An exposed patch of aromatic and aliphatic side chains, bordered by serines and carboxylates, sets a binder a double problem: it has to bury the greasy surface without stranding the polar groups beside it. The site here was such a patch, on a mostly helical face of an acyl carrier protein from Streptomyces anulatus, and the binder was a nanobody.

Target sequence: MSRTQHLRNMIEEQFLIEFDDELTERSDLFKAGVIDSFGYVQLLSSIEAEFSIQLKDEDFLKDILTSLESIDAFVAKKIAERGDR

Starting nanobody: EVQLVESGGGLVQPGGSLRLSCAASGFTFSDYGMSWVRQAPGKGLEWIGRIKKDGSTDYNPSLKSLVTISRDNSKNTLYLQMNSLRAEDTATYYCAREVIINFPYLGEELVYLKYWGQGTTVTVSS

All structures and binding outcomes were computational predictions, and none was measured. Residues are numbered sequentially along each chain, not by an antibody scheme.

The starting nanobody engaged mainly through CDR3. Its Phe103 sat among the target's Phe30, Ser37, Tyr40 and Ile64, while its Ile101, Leu106, Leu110 and Tyr112 between them covered target Phe30, Val41 and Phe60. Binder Arg97 and Lys114 formed salt bridges with target Asp57 and Glu48, respectively.

The first variant, Leu106Phe in CDR3, was inferior to the starting design by the score. Leucine had rested against the target's Phe30. An aromatic partner for that ring was chemically plausible, but the variant could not be placed reliably, so no contacts were available to explain the loss.

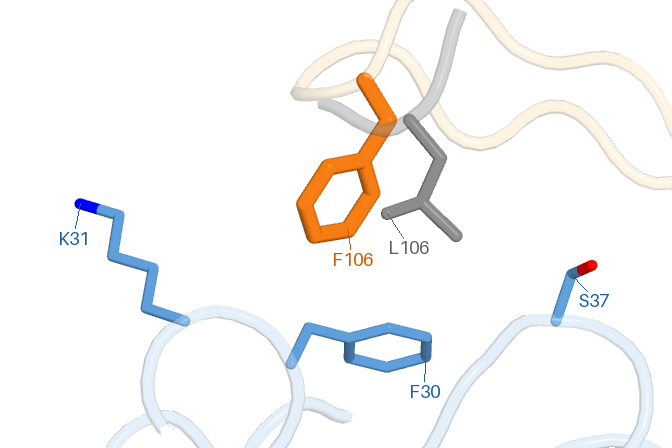
Leu106Phe near target Phe30, Lys31 and Ser37, with the old side chain in gray, the new one in orange and target residues in blue. In every panel, a dashed line is a polar contact in that particular model; the discussion ignores those that don't recur across predictions.

Phe103Tyr was computed to be unfavorable. The original ring touched target Phe30, Ser37, Tyr40 and Ile64, and with tyrosine the binding geometry became uncertain. This largely nonpolar pocket may have offered the added hydroxyl neither room nor a well-placed partner.

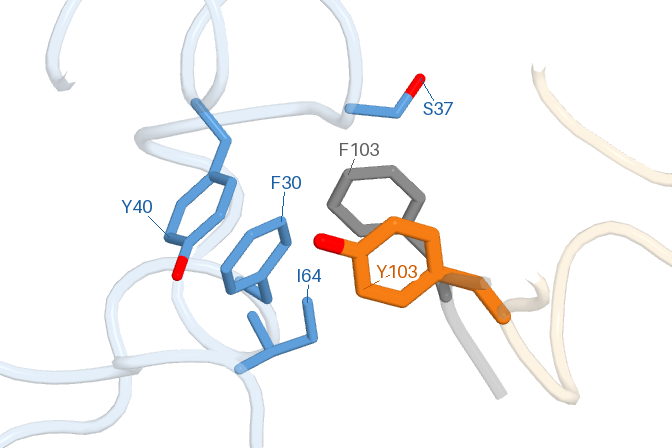
Phe103Tyr, laid onto the earlier design's pose, among target Phe30, Ser37, Tyr40 and Ile64.

At the same position, Phe103Ile was inferior by the score and gave no dependable pose. A shorter, β-branched side chain probably could not reproduce the flat ring's reach between the target's Phe30, Tyr40 and Ile64.

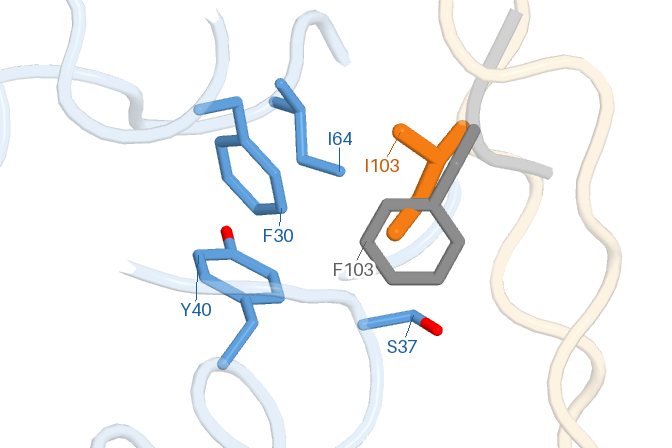
Phe103Ile with target Phe30, Ser37, Tyr40 and Ile64.

The combination Tyr32Asp/Ile101Arg/Phe103Leu was computed to be unfavorable. In CDR1, Tyr32 had hydrogen-bonded to target Asp57, which an aspartate might repel. Arginine put a charge where Ile101 had met target Phe60, and leucine removed the pocket's aromatic occupant. The complex was poorly defined, and no single change could be blamed.

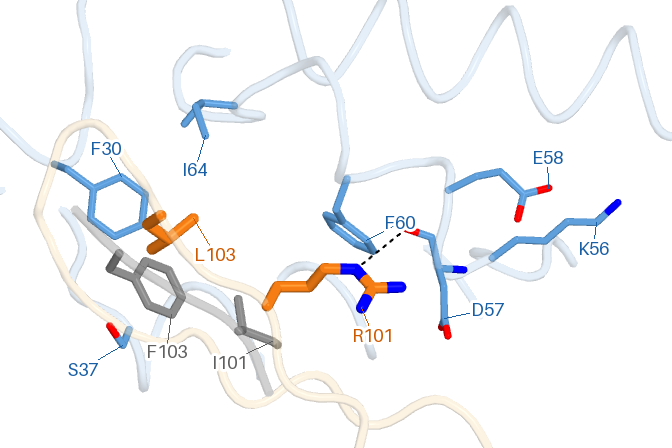
Ile101Arg and Phe103Leu, with target residues including Phe30, Asp57, Phe60 and Ile64.

Tyr105Phe, in CDR3, was far superior by the score and became the running best. Tyrosine had made no steady contact with the target, whereas phenylalanine settled against its Phe30 and Ile64. Removing the hydroxyl presumably made the ring cheaper to bury on this nonpolar surface. Binder Glu108 stopped packing against target Ser37 but kept its hydrogen bond there.

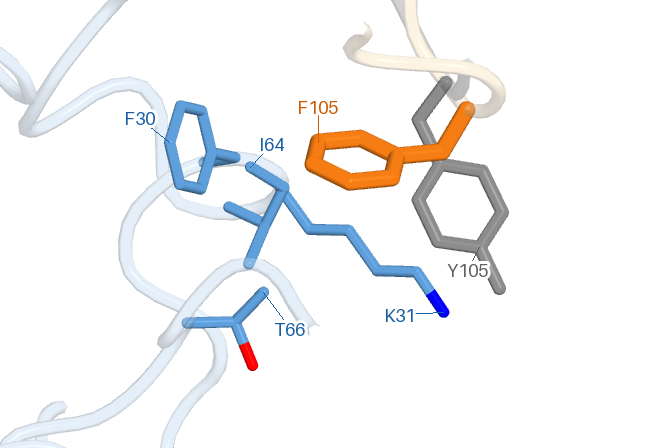
Tyr105Phe beside target Phe30, Lys31, Ile64 and Thr66.

Built on that design, Arg97Tyr/Phe105Ile/Leu110Phe was computed to be strongly unfavorable. It removed the charge that paired with target Asp57, replaced the ring lying on target Phe30 and Ile64, and enlarged the side chain over target Val41. Any of these could have hurt, and no trustworthy pose emerged.

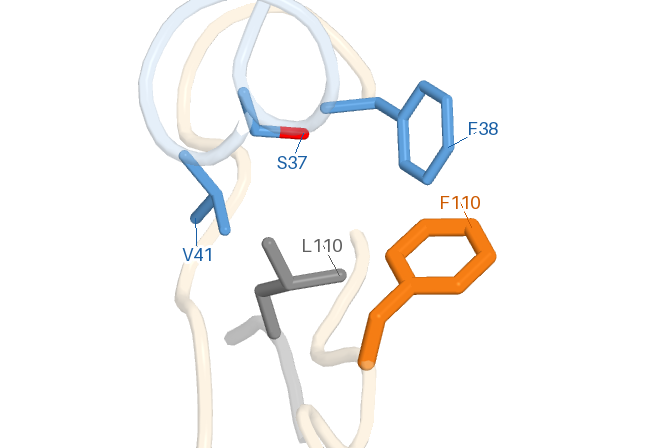
Leu110Phe, with the variant superimposed on the earlier design's pose, near target Ser37, Phe38 and Val41.

Phe103Leu on its own was far inferior to the running best by the score. Leucine preserved hydrophobicity where phenylalanine had met the target's Phe30, Tyr40 and Ile64, yet the nanobody no longer had a clear placement. That suggested the pocket depended on shape as well as greasiness.

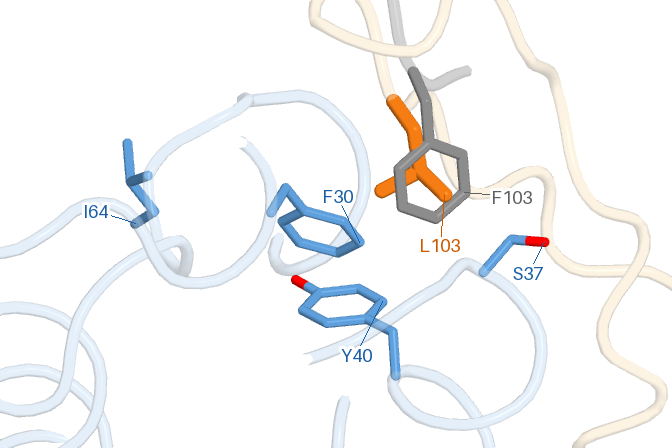
Phe103Leu among target Phe30, Ser37, Tyr40 and Ile64.

Val99Leu, in CDR3, was computed to be favorable and was carried forward with Phe105. Valine had reached only Phe60 on the target. Leucine kept that contact and extended to Asp57 and Leu61, so its extra carbon likely filled unused space along that helix.

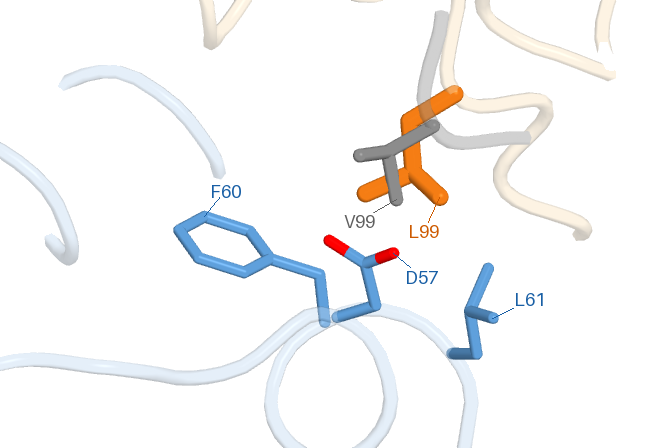
Val99Leu alongside target Asp57, Phe60 and Leu61.

By the score, Leu110Ser was inferior to this new running best. The leucine had lain across target Ser37 and Val41, but serine touched only Ser37, and binder Tyr112 lost its hydrogen bond to target Ser45. A small polar group was apparently a poor cover for the valine's methyl groups.

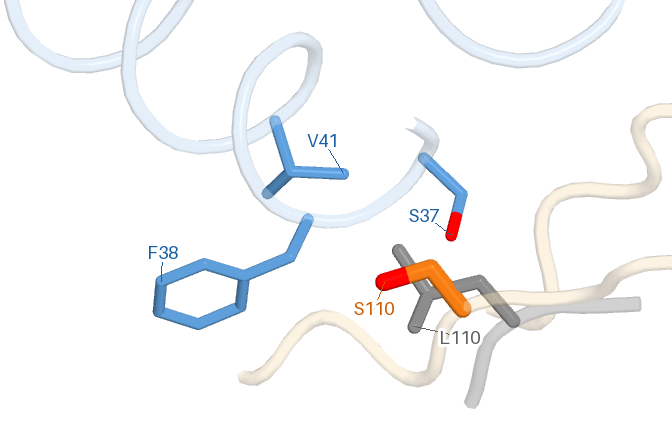
Leu110Ser with target Ser37, Phe38 and Val41.

Ile101Phe was computed to be strongly unfavorable. Isoleucine had contacted target Phe60, and the ring added Tyr40 and Val41, but binder Tyr112 lost its own contact with Phe60. The larger residue may have crowded a neighbor that already fitted well. Touching more of the target did not make a better design here.

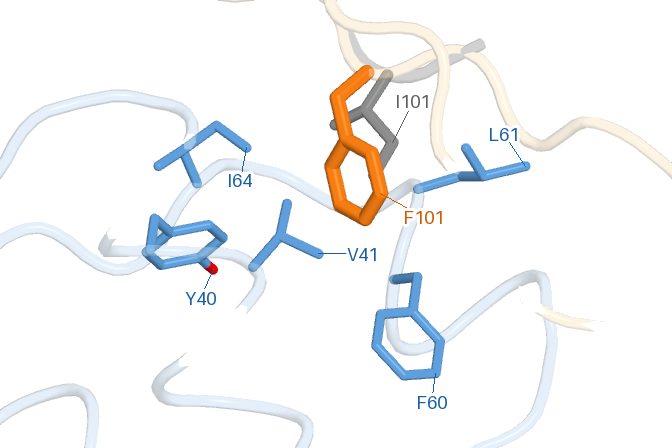
Ile101Phe amid target Tyr40, Val41, Phe60, Leu61 and Ile64.

The variant Phe103Leu/Glu108Asp/Tyr115Trp came out far inferior by the score, with its pose unresolved. Aspartate shortened the side chain that hydrogen-bonded to target Ser37, and tryptophan enlarged one that only grazed target Leu55 and Asp57. Since Phe103Leu had been very costly alone, the result said little about the other two changes.

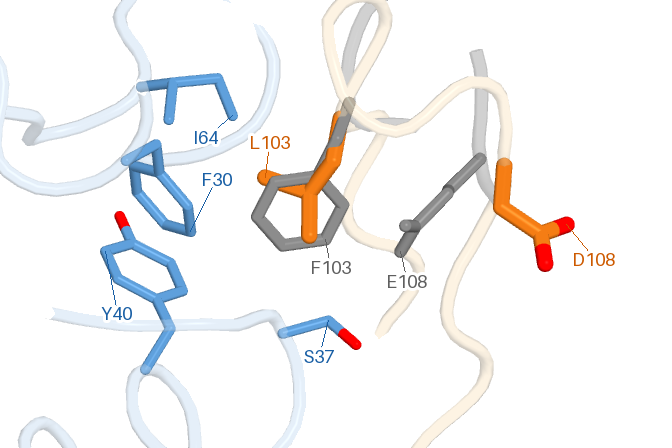
Phe103Leu and Glu108Asp near target Phe30, Ser37, Tyr40 and Ile64.

Leu106Phe, now in the design carrying Leu99 and Phe105, was computed to be strongly unfavorable. The new ring touched target Phe30 as leucine had, but binder Phe105 lost contact with target Ile64. Excess bulk in this part of the loop would be consistent with both results for this change.

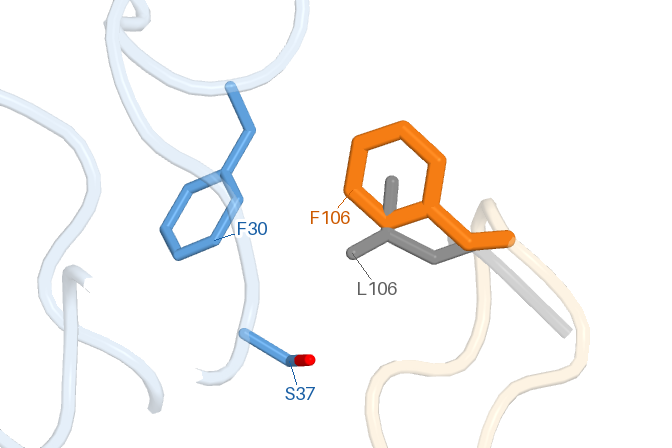
Leu106Phe next to target Phe30 and Ser37.

On the same background, Phe103Tyr was far inferior by the score. Once again a defined fit against the target's Phe30, Ser37, Tyr40 and Ile64 gave way to an uncertain complex. The gains elsewhere in CDR3 had apparently not made the hydroxyl tolerable.

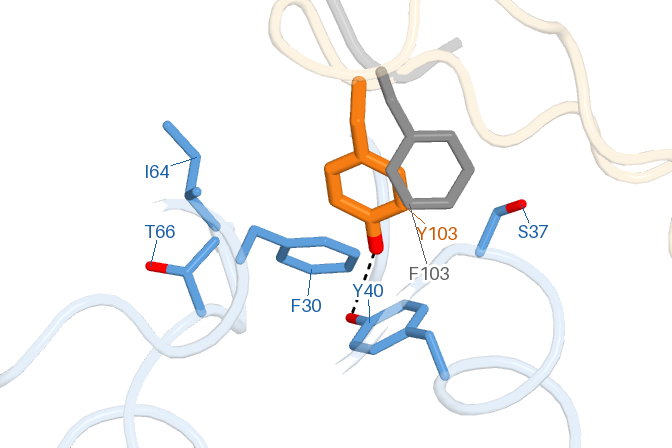
Phe103Tyr with target Phe30, Ser37, Tyr40, Ile64 and Thr66.

Phe103Trp/Phe105Trp/Lys114Tyr was computed to be unfavorable by a large margin. Two indoles may have been too bulky where both phenyl rings had shared target Phe30 and Ile64, and tyrosine could not keep lysine's salt bridge to target Glu48. With three changes and no credible pose, the causes could not be separated.

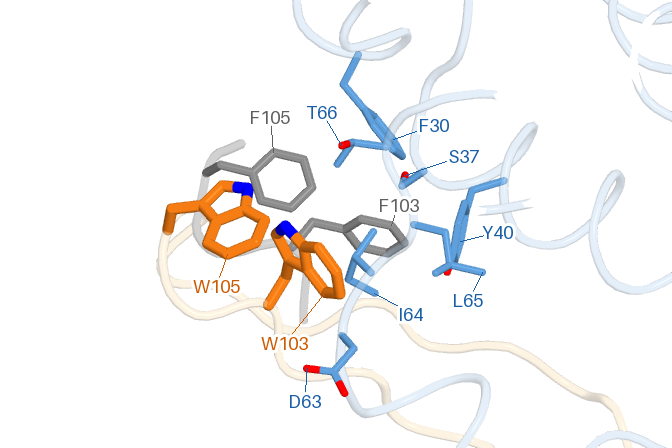
Phe103Trp and Phe105Trp, overlaid on the earlier design's pose, with target residues including Phe30, Tyr40 and Ile64.

Phe105Met/Gly107Asp/Lys114Arg, all in CDR3, was superior by the score and became the running best. Flexible, nonpolar methionine kept the contacts with target Phe30 and Ile64, while Asp107, like the glycine before it, made no persistent contact. Arg114 retained the salt bridge to target Glu48 and the packing against Phe60, and added a hydrogen bond to the target backbone at Leu55, as suits a side chain with several donors.

Elsewhere, binder Leu106 gained contacts with target Asp36 and Ser37, and binder Tyr115 hydrogen-bonded to target Asp57 while binder Tyr32 ceased to. Arginine's extra bond was a plausible contributor, but the gain belonged to the three changes together.

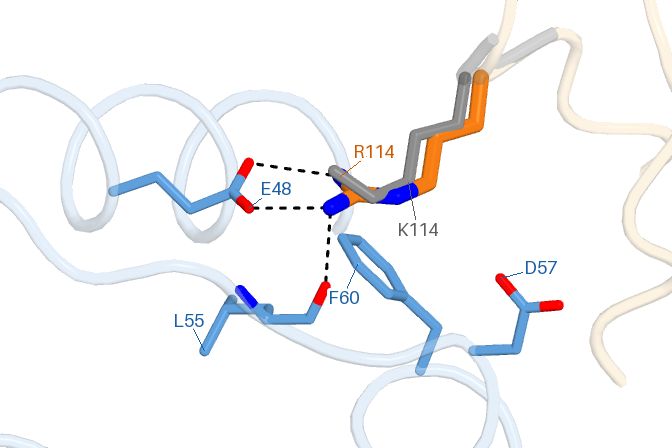
Lys114Arg beside target Glu48, Leu55, Asp57 and Phe60.

Met105Gly was computed to be unfavorable. Removing the side chain gave up its contacts with target Phe30 and Ile64, and binder Leu106 came away from target Asp36 and Ser37. New packing between binder Tyr115 and target Asp57 did not compensate. Methionine probably both covered the patch and helped position the adjoining loop.

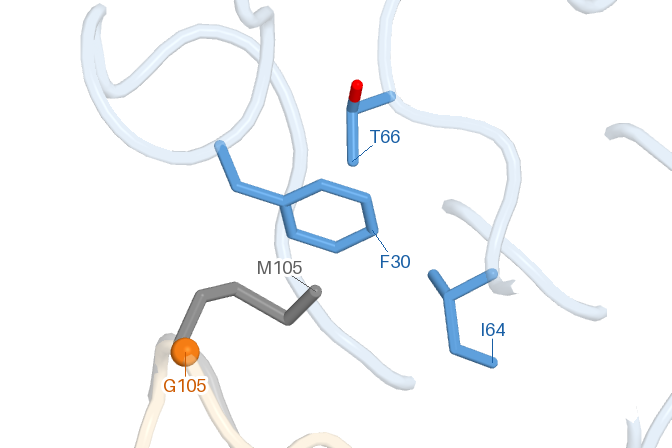
Met105Gly near target Phe30, Ile64 and Thr66.

The best design overall therefore carried Val99Leu/Tyr105Met/Gly107Asp/Lys114Arg. It was far superior to the start by the score, and its interface was predicted with confidence.

Final nanobody: EVQLVESGGGLVQPGGSLRLSCAASGFTFSDYGMSWVRQAPGKGLEWIGRIKKDGSTDYNPSLKSLVTISRDNSKNTLYLQMNSLRAEDTATYYCARELIINFPMLDEELVYLRYWGQGTTVTVSS

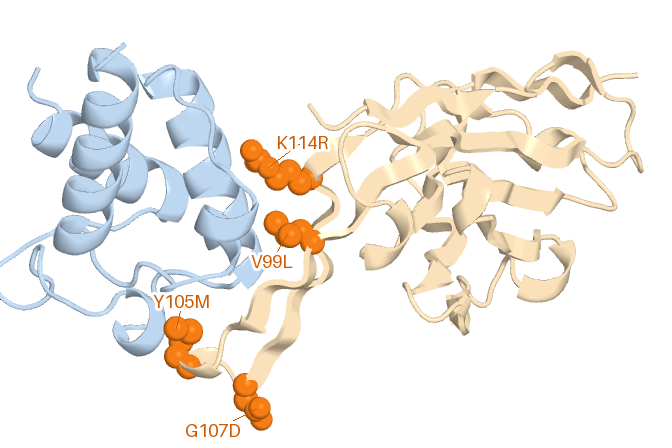
The whole final complex, with the target in pale blue, the binder in pale orange and the side chains that differ from the start as orange spheres.

For this target, the predictions favored a closely fitted hydrophobic CDR3 with polar partners around it. At its center was binder Phe103, for which tyrosine, isoleucine and leucine were each poorer substitutes. Position 105 did best with a nonpolar side chain reaching target Phe30 and Ile64, either phenylalanine or, alongside Asp107 and Arg114, methionine. Aliphatic residues suited the surrounding positions, with leucine at 99, 106 and 110 and isoleucine at 101.

At the rim, the favored design paired binder Arg97 and Arg114 with target Asp57 and Glu48, and its Glu108, Tyr112 and Tyr115 hydrogen-bonded to target Ser37, Ser45 and Asp57, although none of these binder positions was varied alone. The predictions argued against adding a ring hydroxyl at 103 or 105, putting phenylalanine at 101 or 106, and trimming away the nonpolar side chains at 105 or 110.